# Nanobody mutations against LSm1

The target was U6 snRNA-associated Sm-like protein LSm1 from Caulochytrium protostelioides.

Target sequence: MPSTMDAFIPGSAPILEYIDNRIMVAVRGNTYLYGTLRSYDQYGNIVLQDTVERVYYRQSYAEAARGLFLVRGQVISSMGRVDPQREHDTHARLQCRAFADVEADADAERQALSDYAQNKPCAV

Starting nanobody, numbered sequentially along the chain: QVQLVESGGGLVQAGGSLRLSCAASGSISSYSFVGWYRQAPGKQRELVAAIFLQTKLLYADSVKGRFTLSRDNAKNTVYLQMNSLKPEDTAVYYCNVEGDGDYWGQGTQVTVSS

Folding the sequences together gives this model.
């Protein structure tokens, strides 16, 4: 997590430090986008280049190239700089599968967890 | 709320040129994002070119050097000049703006024959 104190410096906002760096963006709906940050606006919208969308399921993952990509600020959960070596090492430990298959497995698990949570009694 | 209408699509031979227009029913200069997407049959919609923060021009690598995005704020119109067209550019092209909402045109077909 970048330091929030850096956000107040004129002309030196924390997101400015990410320009032209590879970042990971977590968005609502359990989507992970990896790409080079090219620009951002006052609404928190960002434009990524060389973007890869990744989905994870247990010991597997899939990726799909998205190229030039706009991410709406309203759907961004978090973002952070990506160390290419850690990115490589993390994915070398996972089984790469077809995107549609991993997406379907991840969606099915997410739906099952949502149904389970809706049916559990609330703790007092 | 803004309405967007694309025009200028059609059939063209490889190596040819087309100019797409996107006419807006209101001011587009207030939107931080104005751009063109395309969707080929069986493929996901992809961003082709955009004006971000009213001045920053961004292009997908597949079209860089061949396509030029511009706008005329007095006419509330955005243009995509497409040169050196390839069969791979065949798609429905959609105009899009992002601001207080997400607004799309209905699309214009571009077909590039070999």
């Amino acid at each position: 997590m970048p330091s929030t104190m850096d956000a107040f410096i004129p002309g030196s906002a924390p997101i400015l430090e990410y320009i032209d760096n590879r970042i990971m963006v977590a968005v609502r709906g359990n989507t992970y986008l990896y790409g080079t940050l090219r620009s951002y606006d006052q609404y928190g919208n960002i434009v990524l280049q060389d973007t890869v969308e990744r989905v994870y399921y247990r010991q597997s993952y899939a990726e799909a190239a998205r190229g030039l990509f706009l991410v709406r600020g309203q759907v961004i959960s978090s973002m952070g700089r990506v160390d290419p070596q850690r990115e490589h090492d993390t994915h070398a430990r996972l089984q790469c599968r077809a995107f549609a298959d991993v997406e379907a497995d991840a969606d099915a698990e997410r739906q099952a967890l949502s149904d389970y949570a809706q049916n559990k009694p609330c703790a007092v | 709320q803004v309405q967007l209408v694309e025009s200028g699509g059609g059939l063209v031979q490889a190596g040819g040129s087309l100019r797409l227009s996107c006419a807006a029913s209101g001011s587009i200069s207030s939107y931080s994002f104005v751009g063109w997407y395309r969707q080929a049959p069986g493929k996901q919609r992809e961003l082709v070119a955009a004006i971000f923060l009213q001045t920053k021009l961004l292009y997908a690598d597949s079209v860089k050097g061949r396509f030029t995005l511009s706008r005329d704020n007095a006419k509330n119109t955005v243009y995509l000049q497409m040169n050196s067209l390839k069969p791979e550019d065949t798609a429905v092209y959609y105009c899009n703006v992002e601001g207080d909402g997400d607004y799309w045109g209905q699309g214009t077909q571009v077909t590039v024959s070999s």

All structures here were modeled rather than measured, so every effect on binding is a prediction.

## Round 1: E98V

The binder's E98, in CDR3, lay against target L70 and R72 and formed a salt bridge with R72. The predicted binding outlook for E98V was strongly positive.

Valine gave up the salt bridge but kept touching both residues. Elsewhere, binder F33 reached target V47, and the backbone of binder D100 gained a hydrogen bond to R72. A small nonpolar side chain probably suited L70 and the hydrocarbon stem of R72 better than a carboxylate, which is costly to strip of water. This variant became the parent.

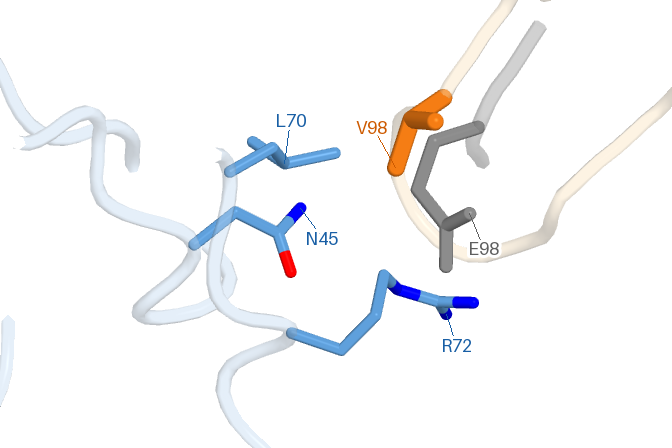
E98V beside target N45, L70 and R72, with the old side chain in gray, the new one in orange and target residues in blue. Each close-up shows one of several predicted models, with close polar atoms joined by dashes; only those that persist from model to model count as bonds in the text.

## Round 2: S32R/F52Y/L58A

Binder S32, in CDR1, hydrogen-bonded to target D41. In CDR2, F52 rested on target S39, Y40, D41 and V47, while L58 covered R38, V47 and L68. Modeling suggested that, upon S32R/F52Y/L58A, the binder lost much of its affinity.

The variant could not be placed reliably on the target, leaving no new contacts to interpret. Added bulk at 32, a hydroxyl at 52 or lost nonpolar surface at 58 could each have contributed. The parent was kept.

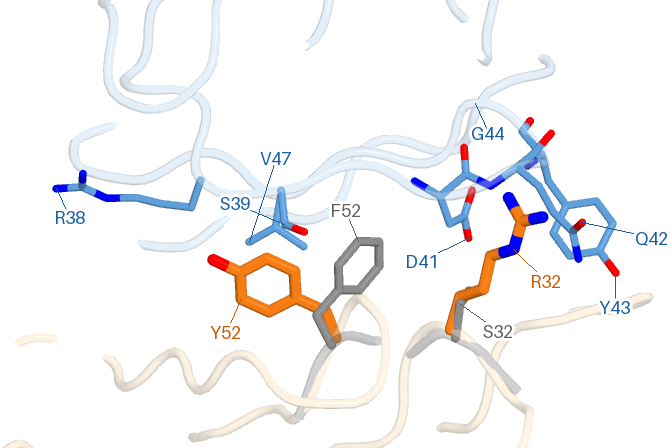
F52Y and S32R laid onto the parent's pose, near target R38, S39, D41, Y43 and V47.

## Round 3: S32T/F33G/Y59W

Next to S32 and its bond to target D41, the binder's F33 lay over target V47 and L70. Y59, in CDR2, only grazed Q49 and L68. Binding under S32T/F33G/Y59W was predicted to be impaired.

T32 kept the hydrogen bond and reached target Y43, but G33 made no lasting contact and W59 merely brushed L68. Binder F52 gained L70 and binder N96 bonded to R72, while binder L47 lost F69, and K56 and L58 no longer lay against R38. Removing the ring from a hydrophobic patch was a plausible cause, though it was not isolated. The parent stayed.

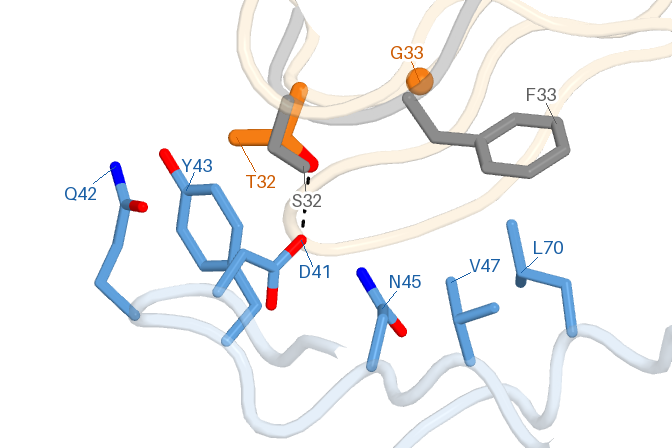
S32T and F33G with target D41, Y43, V47 and L70.

## Round 4: S32R/K56T/G99F

These mutations touched all three binder loops. S32 bonded to target D41, K56 in CDR2 leaned on R38 and bonded to its backbone, and the backbone of G99 in CDR3 bonded to N45. With S32R/K56T/G99F, the modeled binder appeared to bind far less tightly.

No dependable binding arrangement emerged. Two small residues had become large and a long one short, so crowding and lost reach were both possible explanations. None of the mutations was kept.

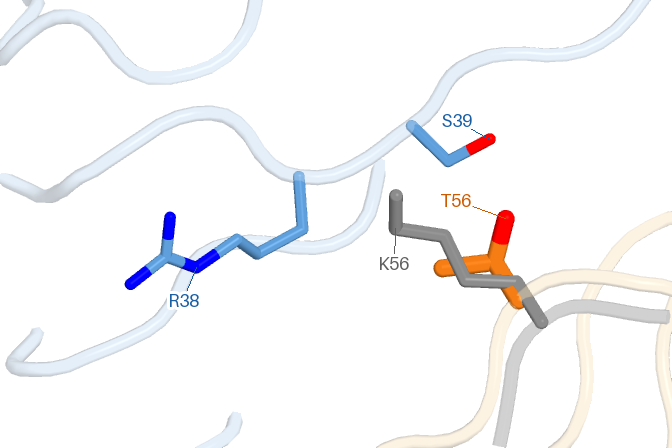
K56T laid onto the parent's pose, beside target R38 and S39.

## Round 5: L58V

The binder's L58 spanned target R38, V47 and L68. The L58V variant was predicted to bind less strongly.

Valine held on to L68 alone. It is also hydrophobic but is a carbon shorter, so the likely problem was reach: leucine's branch sits far enough from the backbone to meet V47 and R38 as well. The parent retained L58.

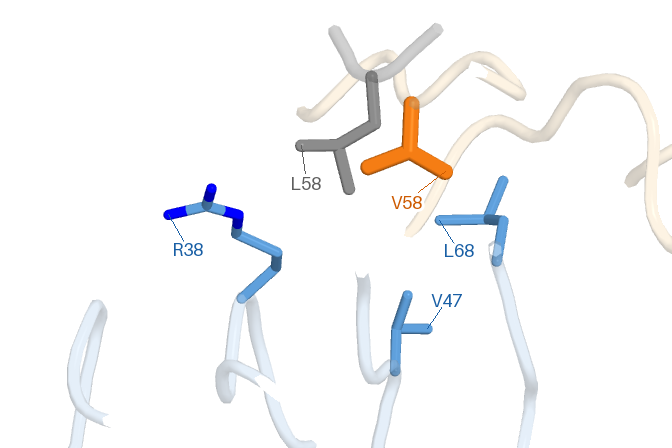
L58V with target R38, V47 and L68.

## Round 6: S32R/L53R

Binder S32 and the CDR2 residue L53 both touched target D41, the serine through a hydrogen bond. With S32R/L53R in place, predicted binding fell.

R32 formed a salt bridge with D41 and met Y43. R53 lay along Y40 and D41 and bonded to the Y40 backbone, and binder D61 gained a hydrogen bond to Q49. However, binder F33 lost V47, K56 no longer rested on R38, and V98 lost L70. Fitting two long side chains around D41 may have shifted the binder, costing more in nonpolar contact than the new polar bonds returned. The parent was unchanged.

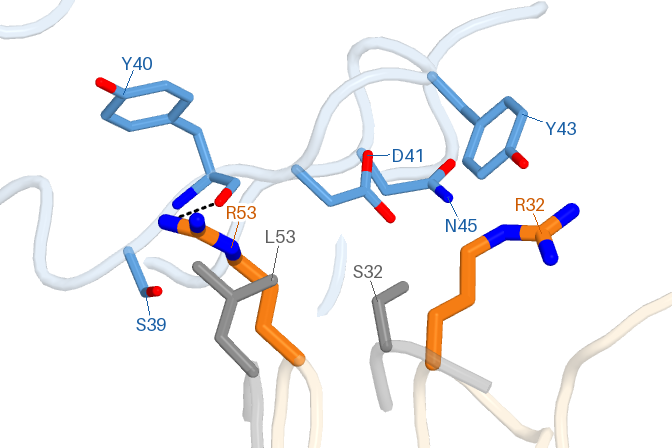
S32R and L53R around target S39, Y40, D41 and Y43.

## Round 7: F52L

The ring of binder F52 covered target S39, Y40, D41 and V47, all on strands. The predicted binding outlook for F52L was strongly negative.

Leucine reached only S39 and V47. Binder K56 also stopped lying against R38, and the D100 backbone lost its bond to R72. Hydrophobicity alone was evidently insufficient: the broad, flat ring probably filled this site and steadied the binder as a whole. The parent kept F52.

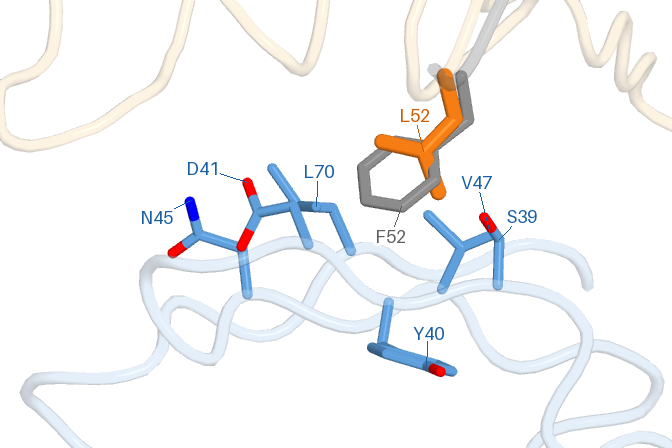
F52L with target S39, Y40, D41, N45, V47 and L70.

## Round 8: F52L/L58R

Binder F52 and L58 shared target V47, with F52 extending toward D41 and L58 toward R38 and L68. Modeling suggested that, upon F52L/L58R, the binder lost a great deal of affinity.

Its position on the target became uncertain. F52L had been very costly alone, and L58R may have added to the damage by bringing a positive charge near target R38 and a nonpolar patch. The pair was discarded.

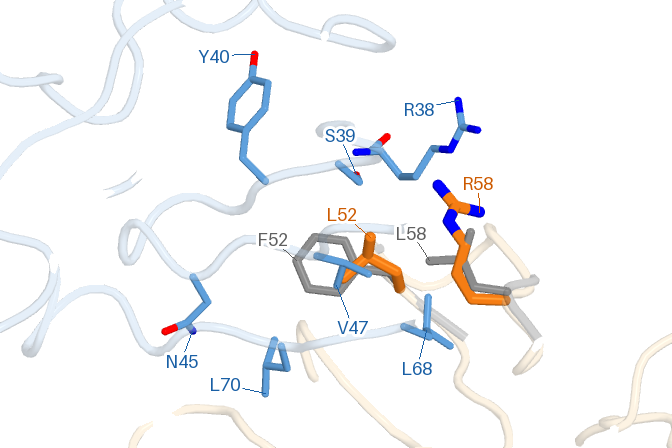
F52L and L58R laid onto the parent's pose, near target R38, S39, Y40, V47 and L68.

## Round 9: L58A/G99F

Binder L58 sat against target R38, V47 and L68, while G99 used its backbone to bond to N45. Binding under L58A/G99F was predicted to be severely impaired.

Again the model gave no trustworthy placement. Since even valine had seemed too short at 58, alanine probably left a larger gap, but the share due to G99F could not be separated. The parent stood.

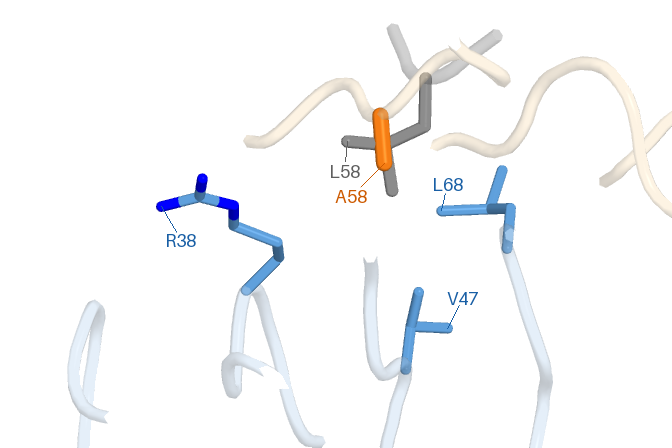
L58A beside target R38, V47 and L68.

## Round 10: S32T/D100E

Binder S32 bonded to target D41. D100, in CDR3, touched Y43 and bonded to R72 through its backbone. With S32T/D100E, the modeled binder appeared to bind more tightly.

T32 preserved the hydrogen bond and added contact with Y43, while E100 made the same contacts as aspartate. Threonine's extra methyl group may have helped by meeting the tyrosine without sacrificing the hydroxyl, although neither mutation was tried alone. Its presence in the round 3 variant showed how a set's outcome can say little about one member. Both mutations joined E98V in the new parent.

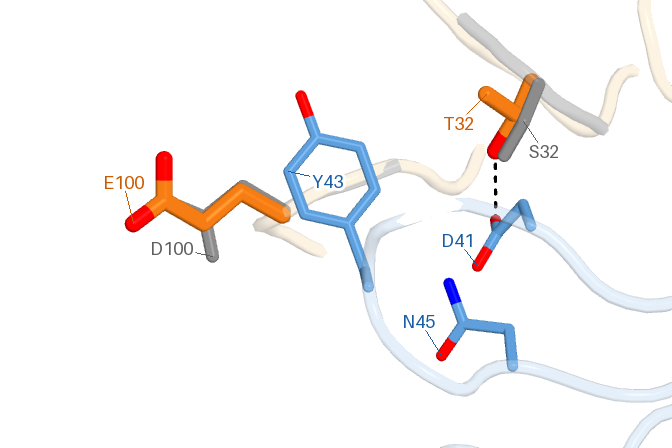
S32T and D100E with target D41, Y43 and N45.

## Round 11: G99R

Binder G99, lacking a side chain, contributed a backbone hydrogen bond to target N45. The G99R variant was predicted to bind less strongly.

Arginine kept that bond and added contact with Y43, so the contacts did not explain the decline. Glycine permits backbone shapes that other residues resist, and replacing it may have strained the loop in this parent. G99R was not adopted in this round.

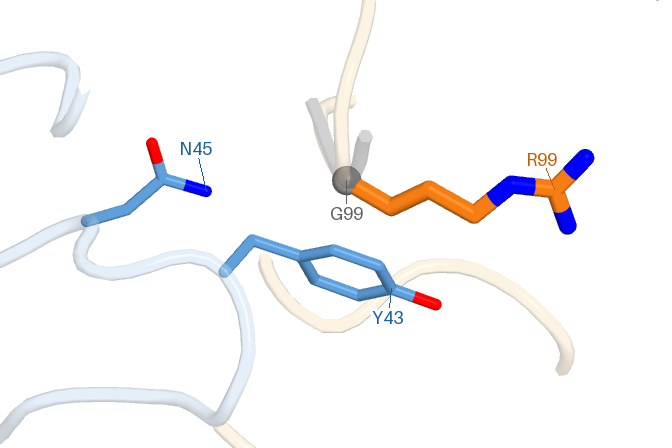
G99R beside target Y43 and N45.

## Round 12: G99W

The same binder glycine, bonded through its backbone to target N45, was changed to tryptophan. With G99W in place, predicted binding fell.

W99 only skimmed Y43, N45 and R72. The backbone bond disappeared, and neighboring V98 lost target L70. The rigid double ring probably displaced CDR3 without finding a snug site of its own. The parent was retained.

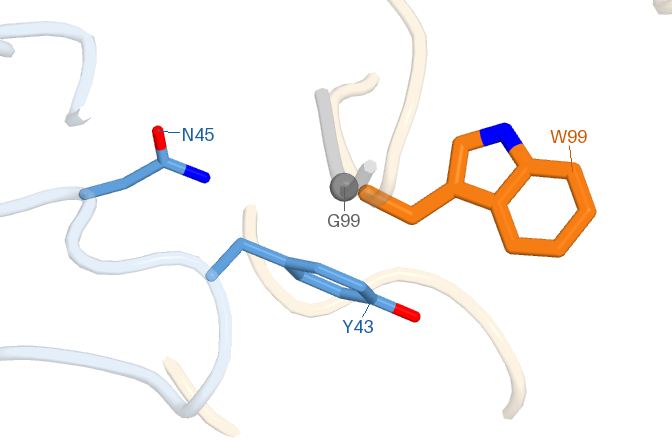
G99W beside target Y43 and N45.

## Round 13: K56L/G99R/D102E

Binder K56 hydrogen-bonded to the backbone of target R38, and G99 bonded to N45. D102, in CDR3, formed a salt bridge with R72. The predicted binding outlook for K56L/G99R/D102E was positive.

L56 traded the hydrogen bond for side-chain contact with R38. R99 kept the N45 bond and touched Y43, and E102 kept the salt bridge while also lying against R72. Leucine may have helped by removing a positive charge near R38, and glutamate by reaching farther. Because G99R alone had lowered predicted binding in the same parent, the gain presumably depended on one or both of its companions. All three were carried into the new parent.

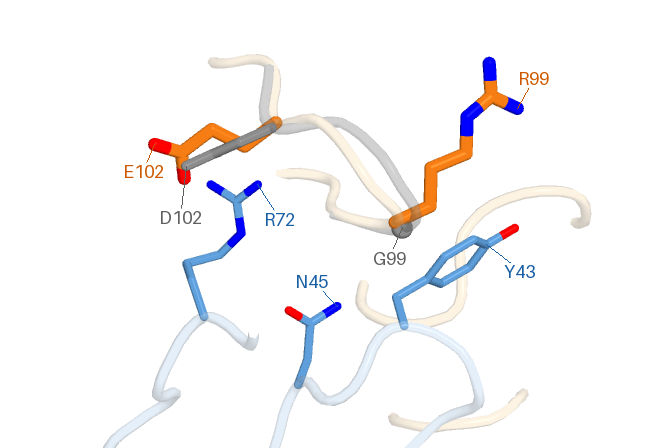
G99R and D102E with target Y43, N45 and R72.

## Round 14: V98P/R99K/G101N

Within the binder's CDR3, V98 touched target L70 and R72, R99 touched Y43 and bonded to N45, and G101 just grazed R72. Modeling suggested that, upon V98P/R99K/G101N, the binder lost affinity.

P98 kept only R72, the K99 backbone bonded to R72 instead of N45, and N101 found no stable partner. Binder E100 lost Y43 and its bond to R72, and E102 no longer lay along R72. A new backbone bond from binder Y59 to Q49 did not compensate. The losses suggested a reshaped loop, perhaps owing to proline's constrained backbone. The parent remained.

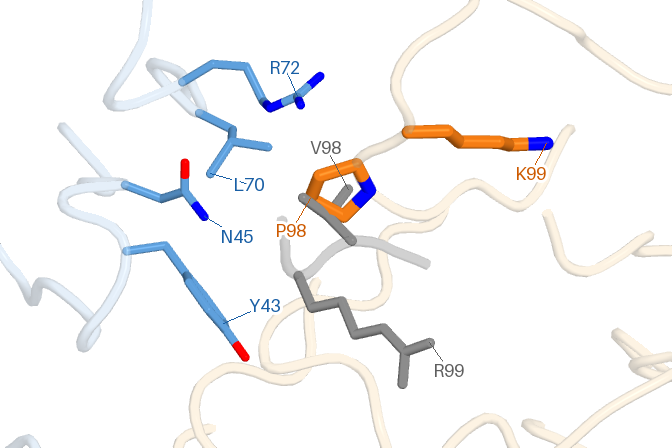
V98P and R99K with target Y43, N45, L70 and R72.

## Round 15: F33M

Binder F33 bridged the hydrophobic target residues V47 and L70. Binding under F33M was predicted to be impaired.

Methionine touched only L70. In addition, binder T32 lost Y43, L47 lost F69, and L53 lost D41. A slim, flexible chain probably could not replace a rigid ring that covered the patch and helped seat its neighbors, a reading consistent with F33G in round 3. The parent kept F33.

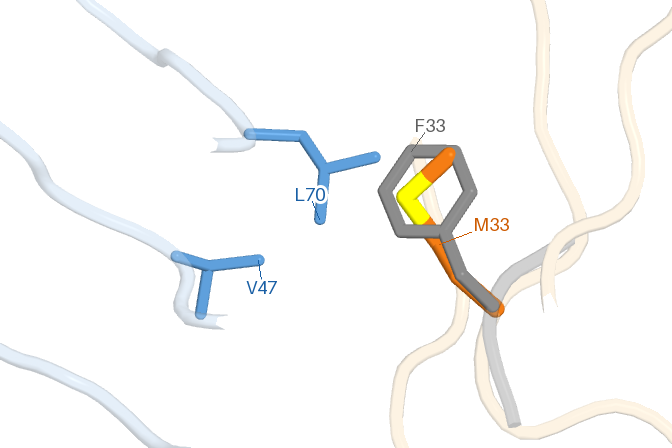
F33M with target V47 and L70.

## Round 16: F52Y/L53N/G101A

Binder F52 covered target S39, Y40, D41 and V47, L53 leaned on D41, and G101 lay at the fringe of R72. With F52Y/L53N/G101A, the modeled binder appeared to bind much less tightly.

The complex could not be predicted with confidence, as with the F52Y-containing variant of round 2. The site may have had no room or partner for a hydroxyl, but tyrosine was never tried alone, and L53N also made CDR2 more polar. The variant was set aside.

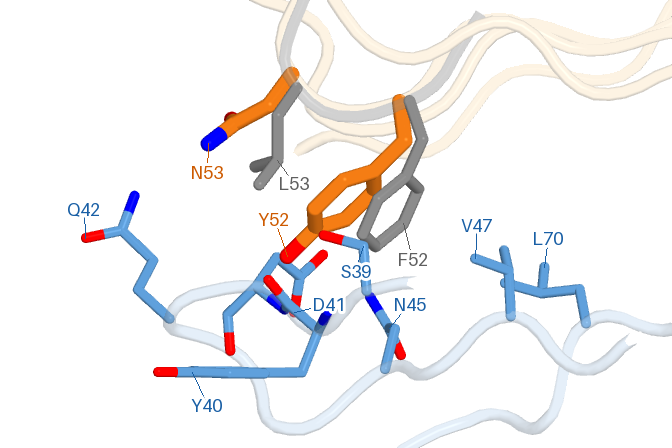
F52Y and L53N laid onto the parent's pose, near target S39, Y40, D41, V47 and L70.

## Round 17: L53Y/L58I/E100G

Binder L53 touched target D41, L58 spanned R38, V47 and L68, and E100 touched Y43 while its backbone bonded to R72. The L53Y/L58I/E100G variant was predicted to bind far less strongly.

Y53 still met D41, but I58 missed R38, and G100 kept the backbone bond while losing Y43. Binder L47 also lost F69. Like valine, isoleucine branches close to the backbone and may have fitted poorly at 58, while glycine may have loosened CDR3. Their effects could not be separated, and the parent was kept.

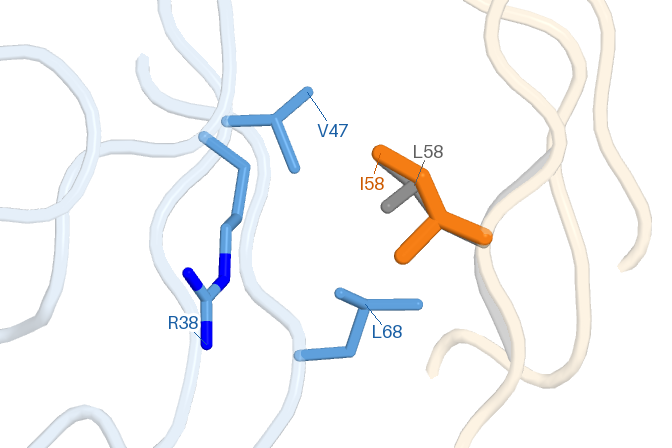
L58I with target R38, V47 and L68.

## Round 18: G101V

Binder G101 made only glancing contact with target R72. With G101V in place, predicted binding stayed about level.

Valine's contact with R72 was equally marginal. The position probably lay at the edge of the interface, where a modest side chain neither helped nor interfered. The mutation was not carried forward.

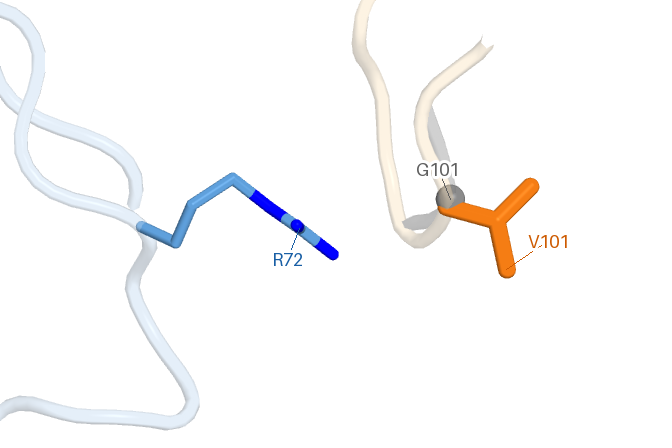
G101V beside target R72.

## The resulting design

The best design was the parent from round 13, carrying S32T/K56L/E98V/G99R/D100E/D102E. It was predicted to bind far more strongly than the starting nanobody, and its interface was modeled with confidence.

Final sequence: QVQLVESGGGLVQAGGSLRLSCAASGSISSYTFVGWYRQAPGKQRELVAAIFLQTLLLYADSVKGRFTLSRDNAKNTVYLQMNSLKPEDTAVYYCNVVREGEYWGQGTQVTVSS

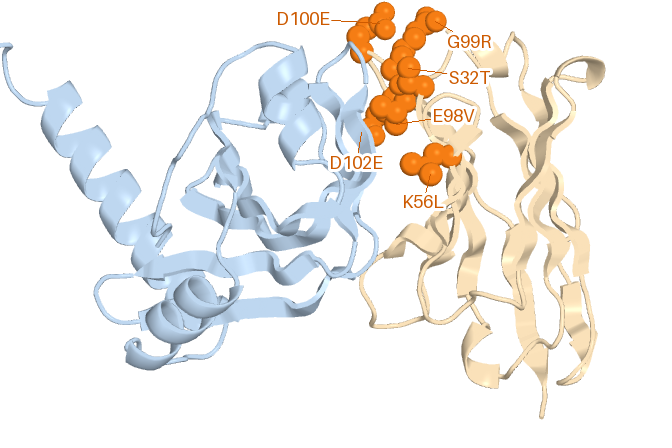
The final complex, with the target in pale blue, the binder in pale orange and side chains that differ from the start as orange spheres.

## What the predictions favor against LSm1

The predictions favored close nonpolar coverage of target V47, L68 and L70. On the binder, this meant phenylalanine at 33 and 52, leucine at 58 and valine at 98. Shape mattered as well as hydrophobicity, since F33M, F52L and L58V each lowered predicted binding alone, F52L most of all.

Around that core, the favored design placed a small hydroxyl-bearing threonine at 32 against target D41 and Y43, with leucines at 53 and 56 beside D41 and R38. Its CDR3 made backbone bonds from 99 to N45 and from 100 to R72, with E100 against Y43 and E102 supplying a salt bridge to R72. These gains came in sets, so individual credit remained uncertain, and arginine at 99 was favored only alongside K56L/D102E. Position 101 tolerated valine. The binder's framework contacts, Q44 with target R66 and L47 with L68 and F69, went untested, as did the like-charge pairing of binder D61 with target D50.

The predictions argued against shrinking the core side chains, placing large aromatics at 99, or crowding target D41 with arginine, as every S32R variant fared worse. Above all, they disfavored holding a salt bridge at the expense of nonpolar fit.